Biochemist: A helix-borne aspartate stands out at this site, with nanobody residues gathered around it. It belongs to our target, an Asp23/Gls24 family envelope stress response protein from Gordonia.

The target sequence is: MTEPSTSASAGEVADAVTAIPGVTGLYGGVFGEIATYLPGGRVSGVVLSDDSAHIHIVVDLGHDLRAVAAETREVTERLTGTPAVVTVEDISADGDLAAPLPADPVLTEPGTPENRG

The starting nanobody is: EVQLVESGGGLVQAGGSLRLFCAASGFTFSSYSMAWLRQAPGKRREWVALILSSGNELYADSVKDRFTISRDNAKNTVSLQMNSLKPEDTAIYFCARWHGGEIDLWGQGTQVTVSS

Here is the predicted structure of the unmutated complex.
């Protein structure tokens, strides 16, 4: 397996962080000021520089905030190759953003062909 | 038009191996992060592995060192090699597309059953 580059994009960092159990979202600030701006879009809550990464997360109430923040830091540092600073901006009930399931009609009977919107 | 189709599920004995495939169509596959998630009986869906557009791989702790995610951008496929399977790996496995920090496309799922 080829060694991957350490220059992950802000979008890739956001994808990875939102997969972490307990992360319910990324926080972009009241005016959207906490973001990385890319051609084709904006990545809220992720600010990357040449020598550091800053990640702003929302954490599920049912998870250990310290453990979630530590995992976020470790994942971010692995992807970027730089030190990461993680700020927990808010706590939400019911881990409803990180890896959200589709609006369920499909959760009623997993593997059943019915799909309702 | 835009879809993900999983295959490769089945019944396997504990300690065995299985490889899942996900065929993607209708979009520019190489630009997306792709994931495998699973849903065990009576449990909520959980992520298993993520492969970024760059090829970087991430794994849930419960499958680390046993499962390997990979992608083939020429064939528009994502694979999940599952080794050292345990009964607790029994679940419906879903392929998913990650876009902008969200899952915006799911496959129909493929059943994996691990017998003791």
């Amino acid at each position: 397996m080829t060694e991957p580059s350490t220059s992950a994009s802000a979008g890739e960092v956001a994808d990875a962080v939102t997969a972490i159990p307990g992360v319910t979202g990324l926080y972009g600030g009241v005016f959207g000021e906490i973001a990385t701006y890319l051609p084709g879009g904006r990545v809220s809550g992720v600010v990357l520089s040449d020598d550091s990464a800053h990640i702003h997360i929302v954490v599920d109430l049912g998870h250990d905030l310290r453990a979630v923040a530590a995992e976020t830091r470790e994942v971010t540092e692995r992807l970027t190759g730089t030190p990461a600073v993680v700020t927990v901006e808010d706590i939400s009930a019911d881990g409803d953003l990180a890896a959200p399931l589709p609006a369920d009609p499909v959760l009623t009977e997993p593997g059943t062909p019915e799909n309702r919107g | 038009e835009v879809q993900l189709v999983e295959s490769g599920g089945g019944l396997v004995q504990a300690g065995g191996s299985l490889r899942l495939f996900c065929a993607a169509s209708g979009f520019t596959f190489s630009s997306y992060s792709m994931a495998w998630l699973r849903q065990a009986p009576g449990k909520r869906r959980e992520w298993v592995a993520l492969i970024l557009s760059s090829g970087n791989e991430l794994y849930a702790d419960s499958v680390k060192d046993r499962f390997t995610i990979s992608r083939d951008n020429a064939k528009n496929t994502v694979s999940l090699q599952m080794n050292s399977l345990k009964p607790e790996d029994t679940a419906i496995y879903f392929c998913a597309r990650w876009h902008g920090g969200e899952i915006d496309l799911w496959g129909q799922g493929t059943q994996v059953t691990v017998s003791s």

Structural biologist: That is target Asp15, on a helix that also presents Glu12, Ala16, Thr18 and Ala19, with Val75 and Leu79 nearby. Numbering is sequential along each chain, with no antibody scheme. Every structure and every change in binding here is a prediction, not a measurement.

Biochemist: Each variant mutates the parent, meaning the best nanobody so far. Is binding gained or reduced with L52N and L58F?

Structural biologist: Reduced, by prediction. In the parent's CDR2, Leu52 rests against target Glu12 and Leu79, and Leu58 against target Ala16 and Val75. Asparagine brings polarity to this largely greasy patch and phenylalanine adds bulk. Either might hurt, but the variant has no reliable placement to examine.

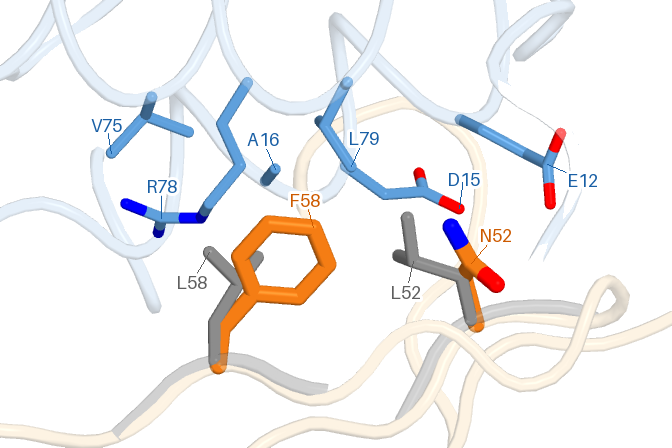
L52N and L58F overlaid on the parent's pose near target Glu12, Ala16, Val75 and Leu79, with old side chains gray, new ones orange and target residues blue. The close-ups each come from a single predicted structure, whose polar contacts are dashed; the discussion ignores those that don't recur across predictions.

Biochemist: Can you tell me whether S33Y with G101R damages the interface?

Structural biologist: Yes, predicted binding suffers. Ser33 in CDR1 hydrogen-bonds to target Asp15, while the backbone of Gly101 in CDR3 bonds to Asp15 and Thr18. Both replacements are much larger and may crowd the helix, though the model cannot settle on an arrangement.

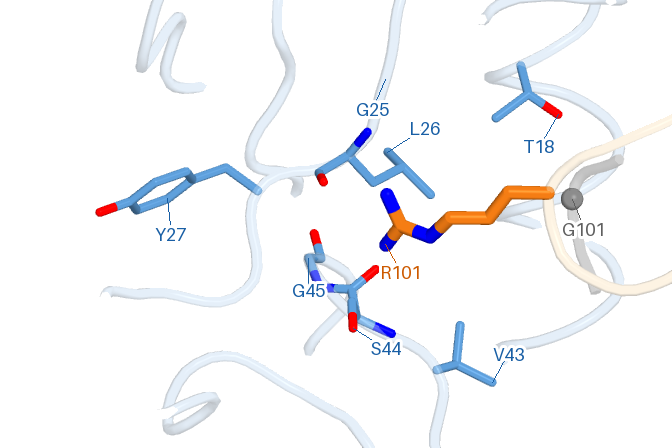
G101R overlaid on the parent's pose near target Thr18, Leu26 and Val43.

Biochemist: Which direction does binding move with W98R and G101F?

Structural biologist: Downward, in the model. The parent's Trp98, in CDR3, lies against target Asp15 and Ala19 and hydrogen-bonds to Thr18 and the Asp15 backbone. This variant swaps that ring for a charge and again enlarges Gly101. Its docking is uncertain, and I cannot separate the two effects.

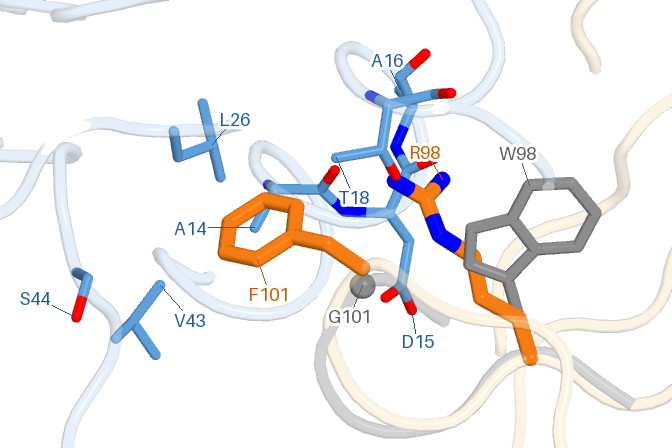
W98R and G101F overlaid on the parent's pose near target Asp15, Thr18 and Val43.

Biochemist: Is binding gained or reduced with S33N alone?

Structural biologist: Reduced, the prediction says, with no dependable pose. Asparagine can hydrogen-bond too, but is longer than serine. I infer that the space beside target Asp15 suits a short hydroxyl side chain, and polarity alone is not enough.

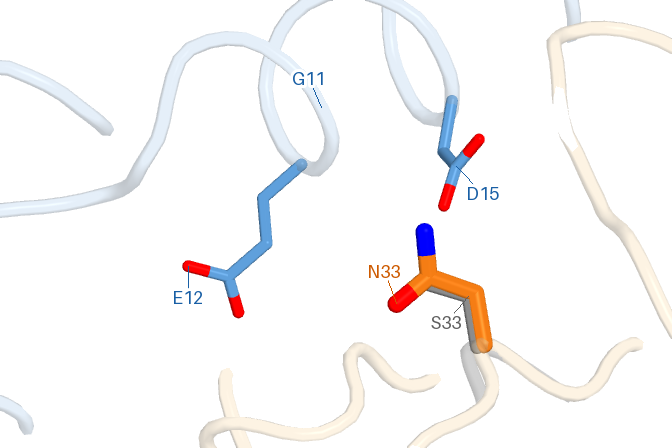
S33N overlaid on the parent's pose near target Gly11, Glu12 and Asp15.

Biochemist: Does S53G damage the interface?

Structural biologist: No, predicted binding holds at about the same level. Ser53 in CDR2 hydrogen-bonds to target Glu12, whereas glycine only grazes it, and the nanobody repositions. That bond appears dispensable, perhaps because neighbouring Ser54 also engages the glutamate. With no clear gain, the parent stays.

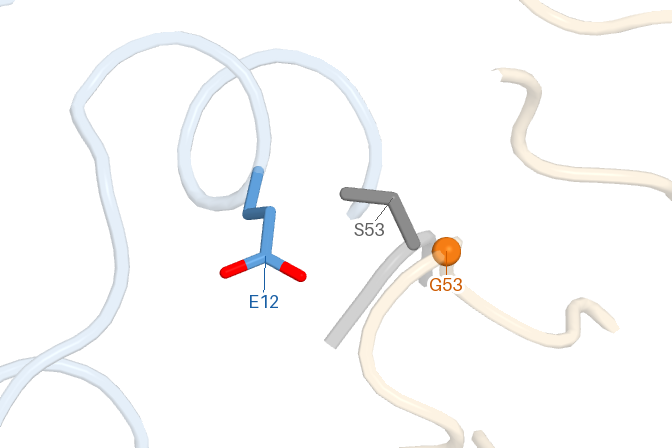
S53G beside target Glu12.

Biochemist: Which way does binding move with L58I and W98D?

Structural biologist: Downward, as computed, and the binding geometry is unresolved. Aspartate at 98 would put a negative charge beside target Asp15, a plausible source of repulsion. Isoleucine branches closer to the backbone than leucine and may also fit target Ala16 and Val75 differently.

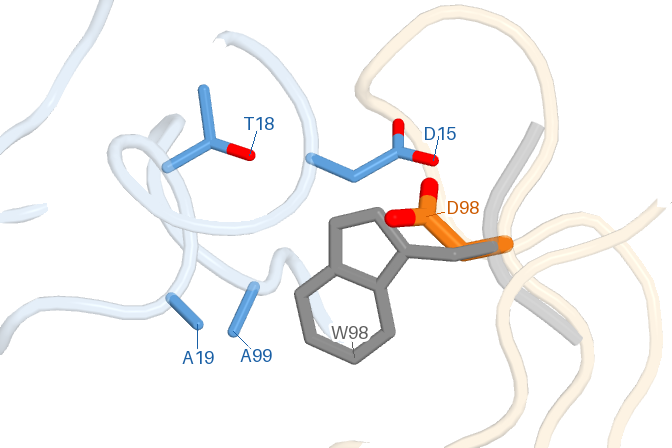
W98D overlaid on the parent's pose near target Asp15, Thr18 and Ala19.

Biochemist: Is binding gained or reduced with L50Y and L52F?

Structural biologist: Reduced, by prediction. The parent's Leu50 meets target Ala16, with Leu52 close by against Glu12 and Leu79. Two aromatic rings may be too much for this surface, but without a trustworthy pose that remains a guess.

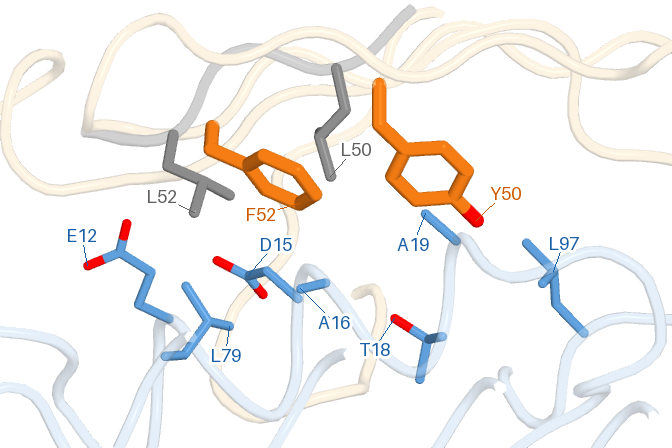
L50Y and L52F near target Glu12, Ala16, Ala19 and Leu79.

Biochemist: Can you tell me whether W98K damages the interface?

Structural biologist: No, it is predicted to benefit binding, and this variant becomes the parent. The nanobody resettles, and Lys98 gives up tryptophan's contact with target Ala19. It still lies against Asp15 and hydrogen-bonds to its backbone and to Thr18. A flexible, positive side chain plausibly suits this acidic helix, although no salt bridge appears.

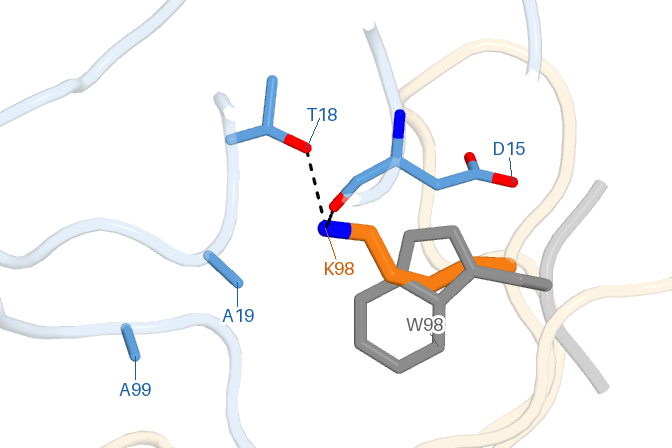
W98K near target Asp15, Thr18 and Ala19.

Biochemist: Which direction does binding move with S54R?

Structural biologist: Downward, in the model. Ser54 holds target Glu12 through both its hydroxyl and its backbone. Arginine keeps only the backbone bond, leaning on Glu12 and reaching target Thr6, Ser7 and Ala8 as the nanobody moves. Those extra contacts apparently do not make up for a short, well-placed hydroxyl.

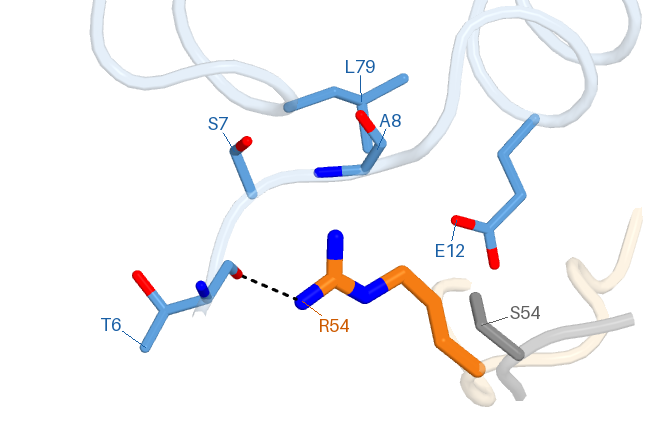
S54R near target Thr6, Ser7, Ala8 and Glu12.

Biochemist: Is binding gained or reduced with S33I and S53P?

Structural biologist: Greatly reduced, by prediction, with no credible placement. Isoleucine cannot make Ser33's hydrogen bond to target Asp15, and proline cannot make Ser53's to Glu12. Given the earlier single mutations, I suspect position 33 more, though this pair cannot establish that.

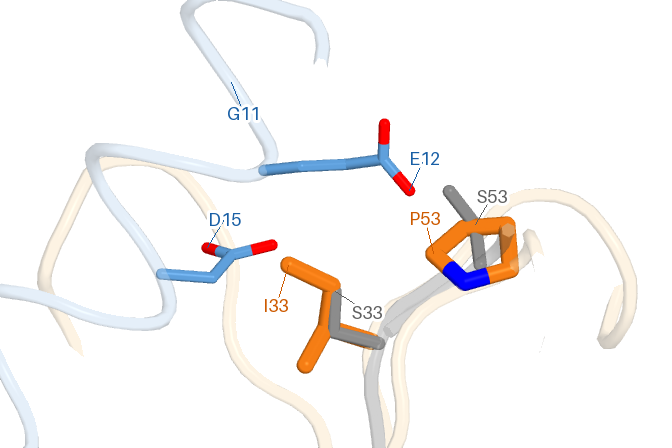
S33I and S53P overlaid on the parent's pose near target Gly11, Glu12 and Asp15.

Biochemist: Does S53P with G100N damage the interface?

Structural biologist: No, predicted binding improves, and both mutations enter the parent. Pro53 rests against target Glu12 in place of the hydrogen bond. Asn100 keeps glycine's backbone bond to target Asp15 and adds contact with Val43 on a strand. In the adjusted pose, nanobody Trp47 and His99 pick up hydrogen bonds to the backbones of target Ala19 and Gly40, respectively. Proline may stiffen CDR2 while asparagine widens the footprint, but neither can claim the gain alone.

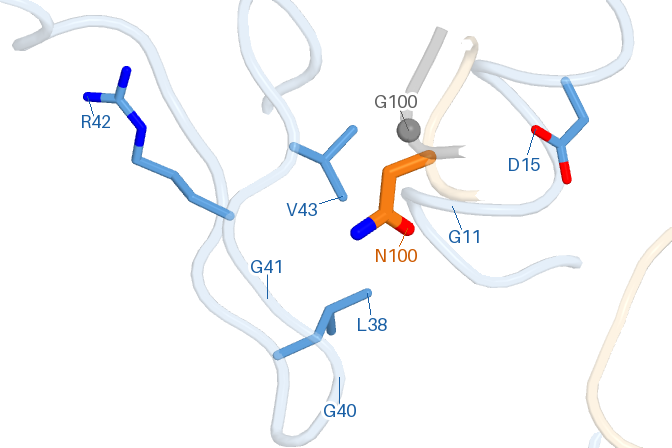
G100N near target Asp15, Gly40 and Val43.

Biochemist: Which way does binding move with L58F and G101D?

Structural biologist: Sharply downward, as computed, and the complex is poorly defined. Gly101's backbone bonds to target Asp15, so aspartate there could bring both crowding and like charges together. Phenylalanine also disturbs Leu58's place against target Ala16 and Val75, so the blame may be shared.

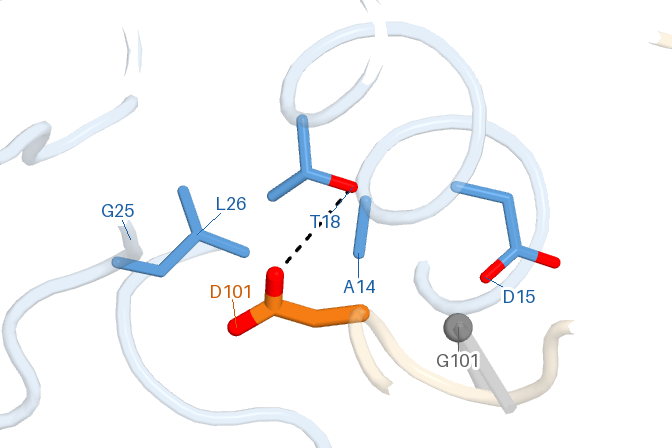
G101D near target Ala14, Asp15 and Thr18.

Biochemist: Is binding gained or reduced with S54A and G101E?

Structural biologist: Heavily reduced, the prediction says, again without a firm pose. Alanine removes the hydroxyl that bonds to target Glu12, and glutamate adds an acid near Asp15. Positive, aromatic and negative replacements for Gly101 all accompany predicted losses, suggesting a lack of room, although each comes with a second mutation.

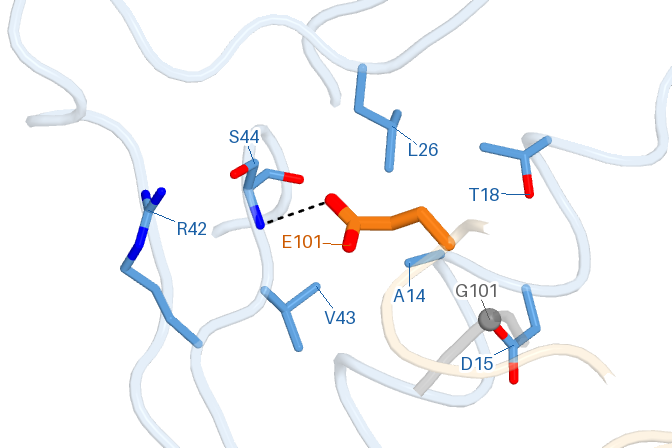
G101E near target Asp15, Thr18 and Val43.

Biochemist: Can you tell me whether L52A damages the interface?

Structural biologist: Yes, binding is expected to suffer. Alanine still touches target Glu12 but no longer reaches Leu79. As the nanobody shifts, its Leu50 loses target Ala16, though its His99 gains a backbone bond to Asp15. Leucine seems to have the size and greasiness to span the gap between Glu12 and Leu79.

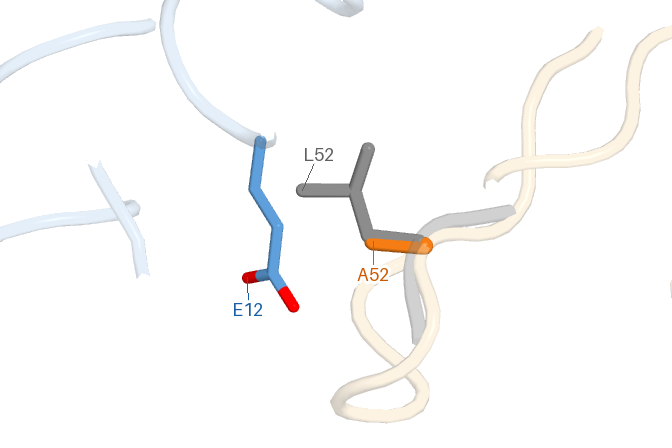
L52A beside target Glu12, with the parent overlaid on the new pose.

Biochemist: Which direction does binding move with H99L and D104T?

Structural biologist: Upward, in the model, so this becomes the parent. In CDR3, His99's bond to the backbone of target Gly40 disappears, and Leu99 only brushes Asp15. Position 104 makes no lasting target contact as either residue. The pose changes, but the contacts do not explain the gain. Removing a negative charge near an acidic target might help, as might a change in loop shape.

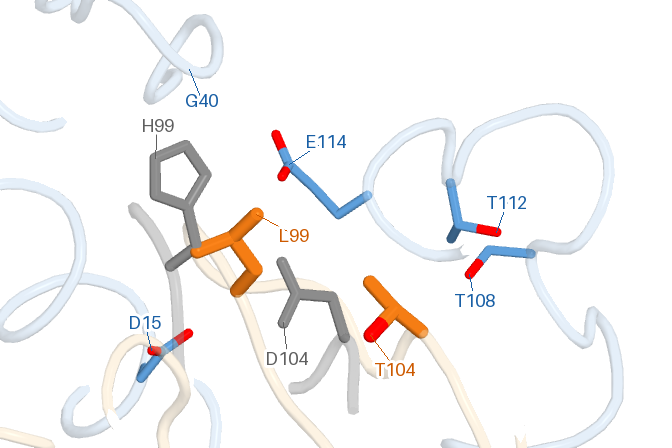
H99L and D104T with target Asp15, Gly40, Thr108, Thr112 and Glu114.

Biochemist: Is binding gained or reduced with S54K and K98R?

Structural biologist: Reduced, by prediction. In a shifted pose, Lys54 keeps the backbone bond to target Glu12, replaces the hydroxyl bond with a salt bridge, and bonds to the backbone of target Ser7. Arg98 reproduces lysine's contacts with target Asp15 and Thr18. The result echoes S54R, hinting that a long side chain suits position 54 poorly even when charges match, but Arg98 could contribute too.

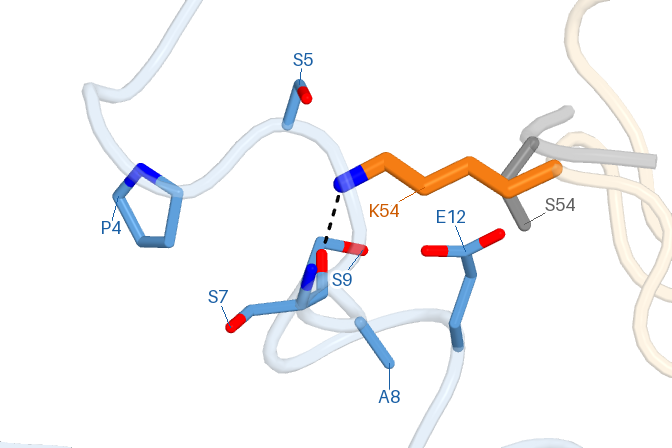
S54K near target Ser7, Ala8 and Glu12.

Biochemist: Which design comes out best overall?

Structural biologist: The one carrying S53P, W98K, H99L, G100N and D104T. It is predicted to bind far better than the starting nanobody, with moderate confidence in the modelled interface.

Its sequence is: EVQLVESGGGLVQAGGSLRLFCAASGFTFSSYSMAWLRQAPGKRREWVALILPSGNELYADSVKDRFTISRDNAKNTVSLQMNSLKPEDTAIYFCARKLNGEITLWGQGTQVTVSS

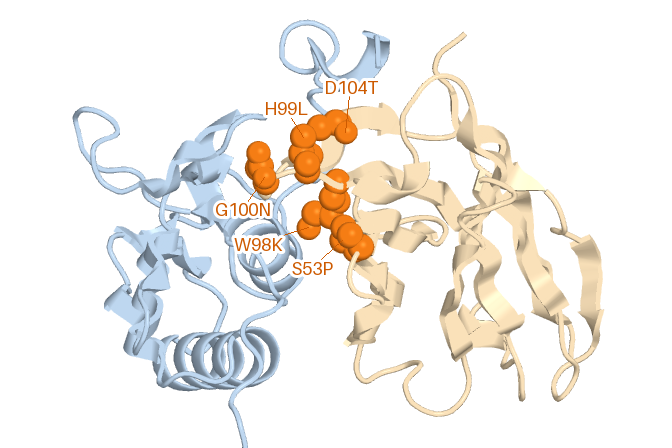
The final complex, with the target pale blue, the nanobody pale orange and side chains that differ from the start as orange spheres.

Biochemist: So what does this target want from a binder?

Structural biologist: The predictions favor close hydrogen bonding around its two acidic helix residues. Target Asp15 takes a small hydroxyl from Ser33 and backbone bonds from Asn100 and Gly101, while the slender, positive Lys98 links its backbone to Thr18. Target Glu12 prefers the short Ser54, with proline accommodated at 53.

Beside those, the predictions favor medium-sized hydrophobic side chains: nanobody Leu50, Leu52 and Leu58 cover target Ala16, Val75 and Leu79, and framework Trp47 covers Ala19 and Pro21. Leu99 and Thr104 are favored as a pair, for unclear reasons.

They argue against enlarging Ser33, shrinking Leu52 or putting a long basic residue at 54. On the weaker evidence of paired mutations, they also discourage aromatics in place of the CDR2 leucines, any side chain at 101, and acids facing target Asp15.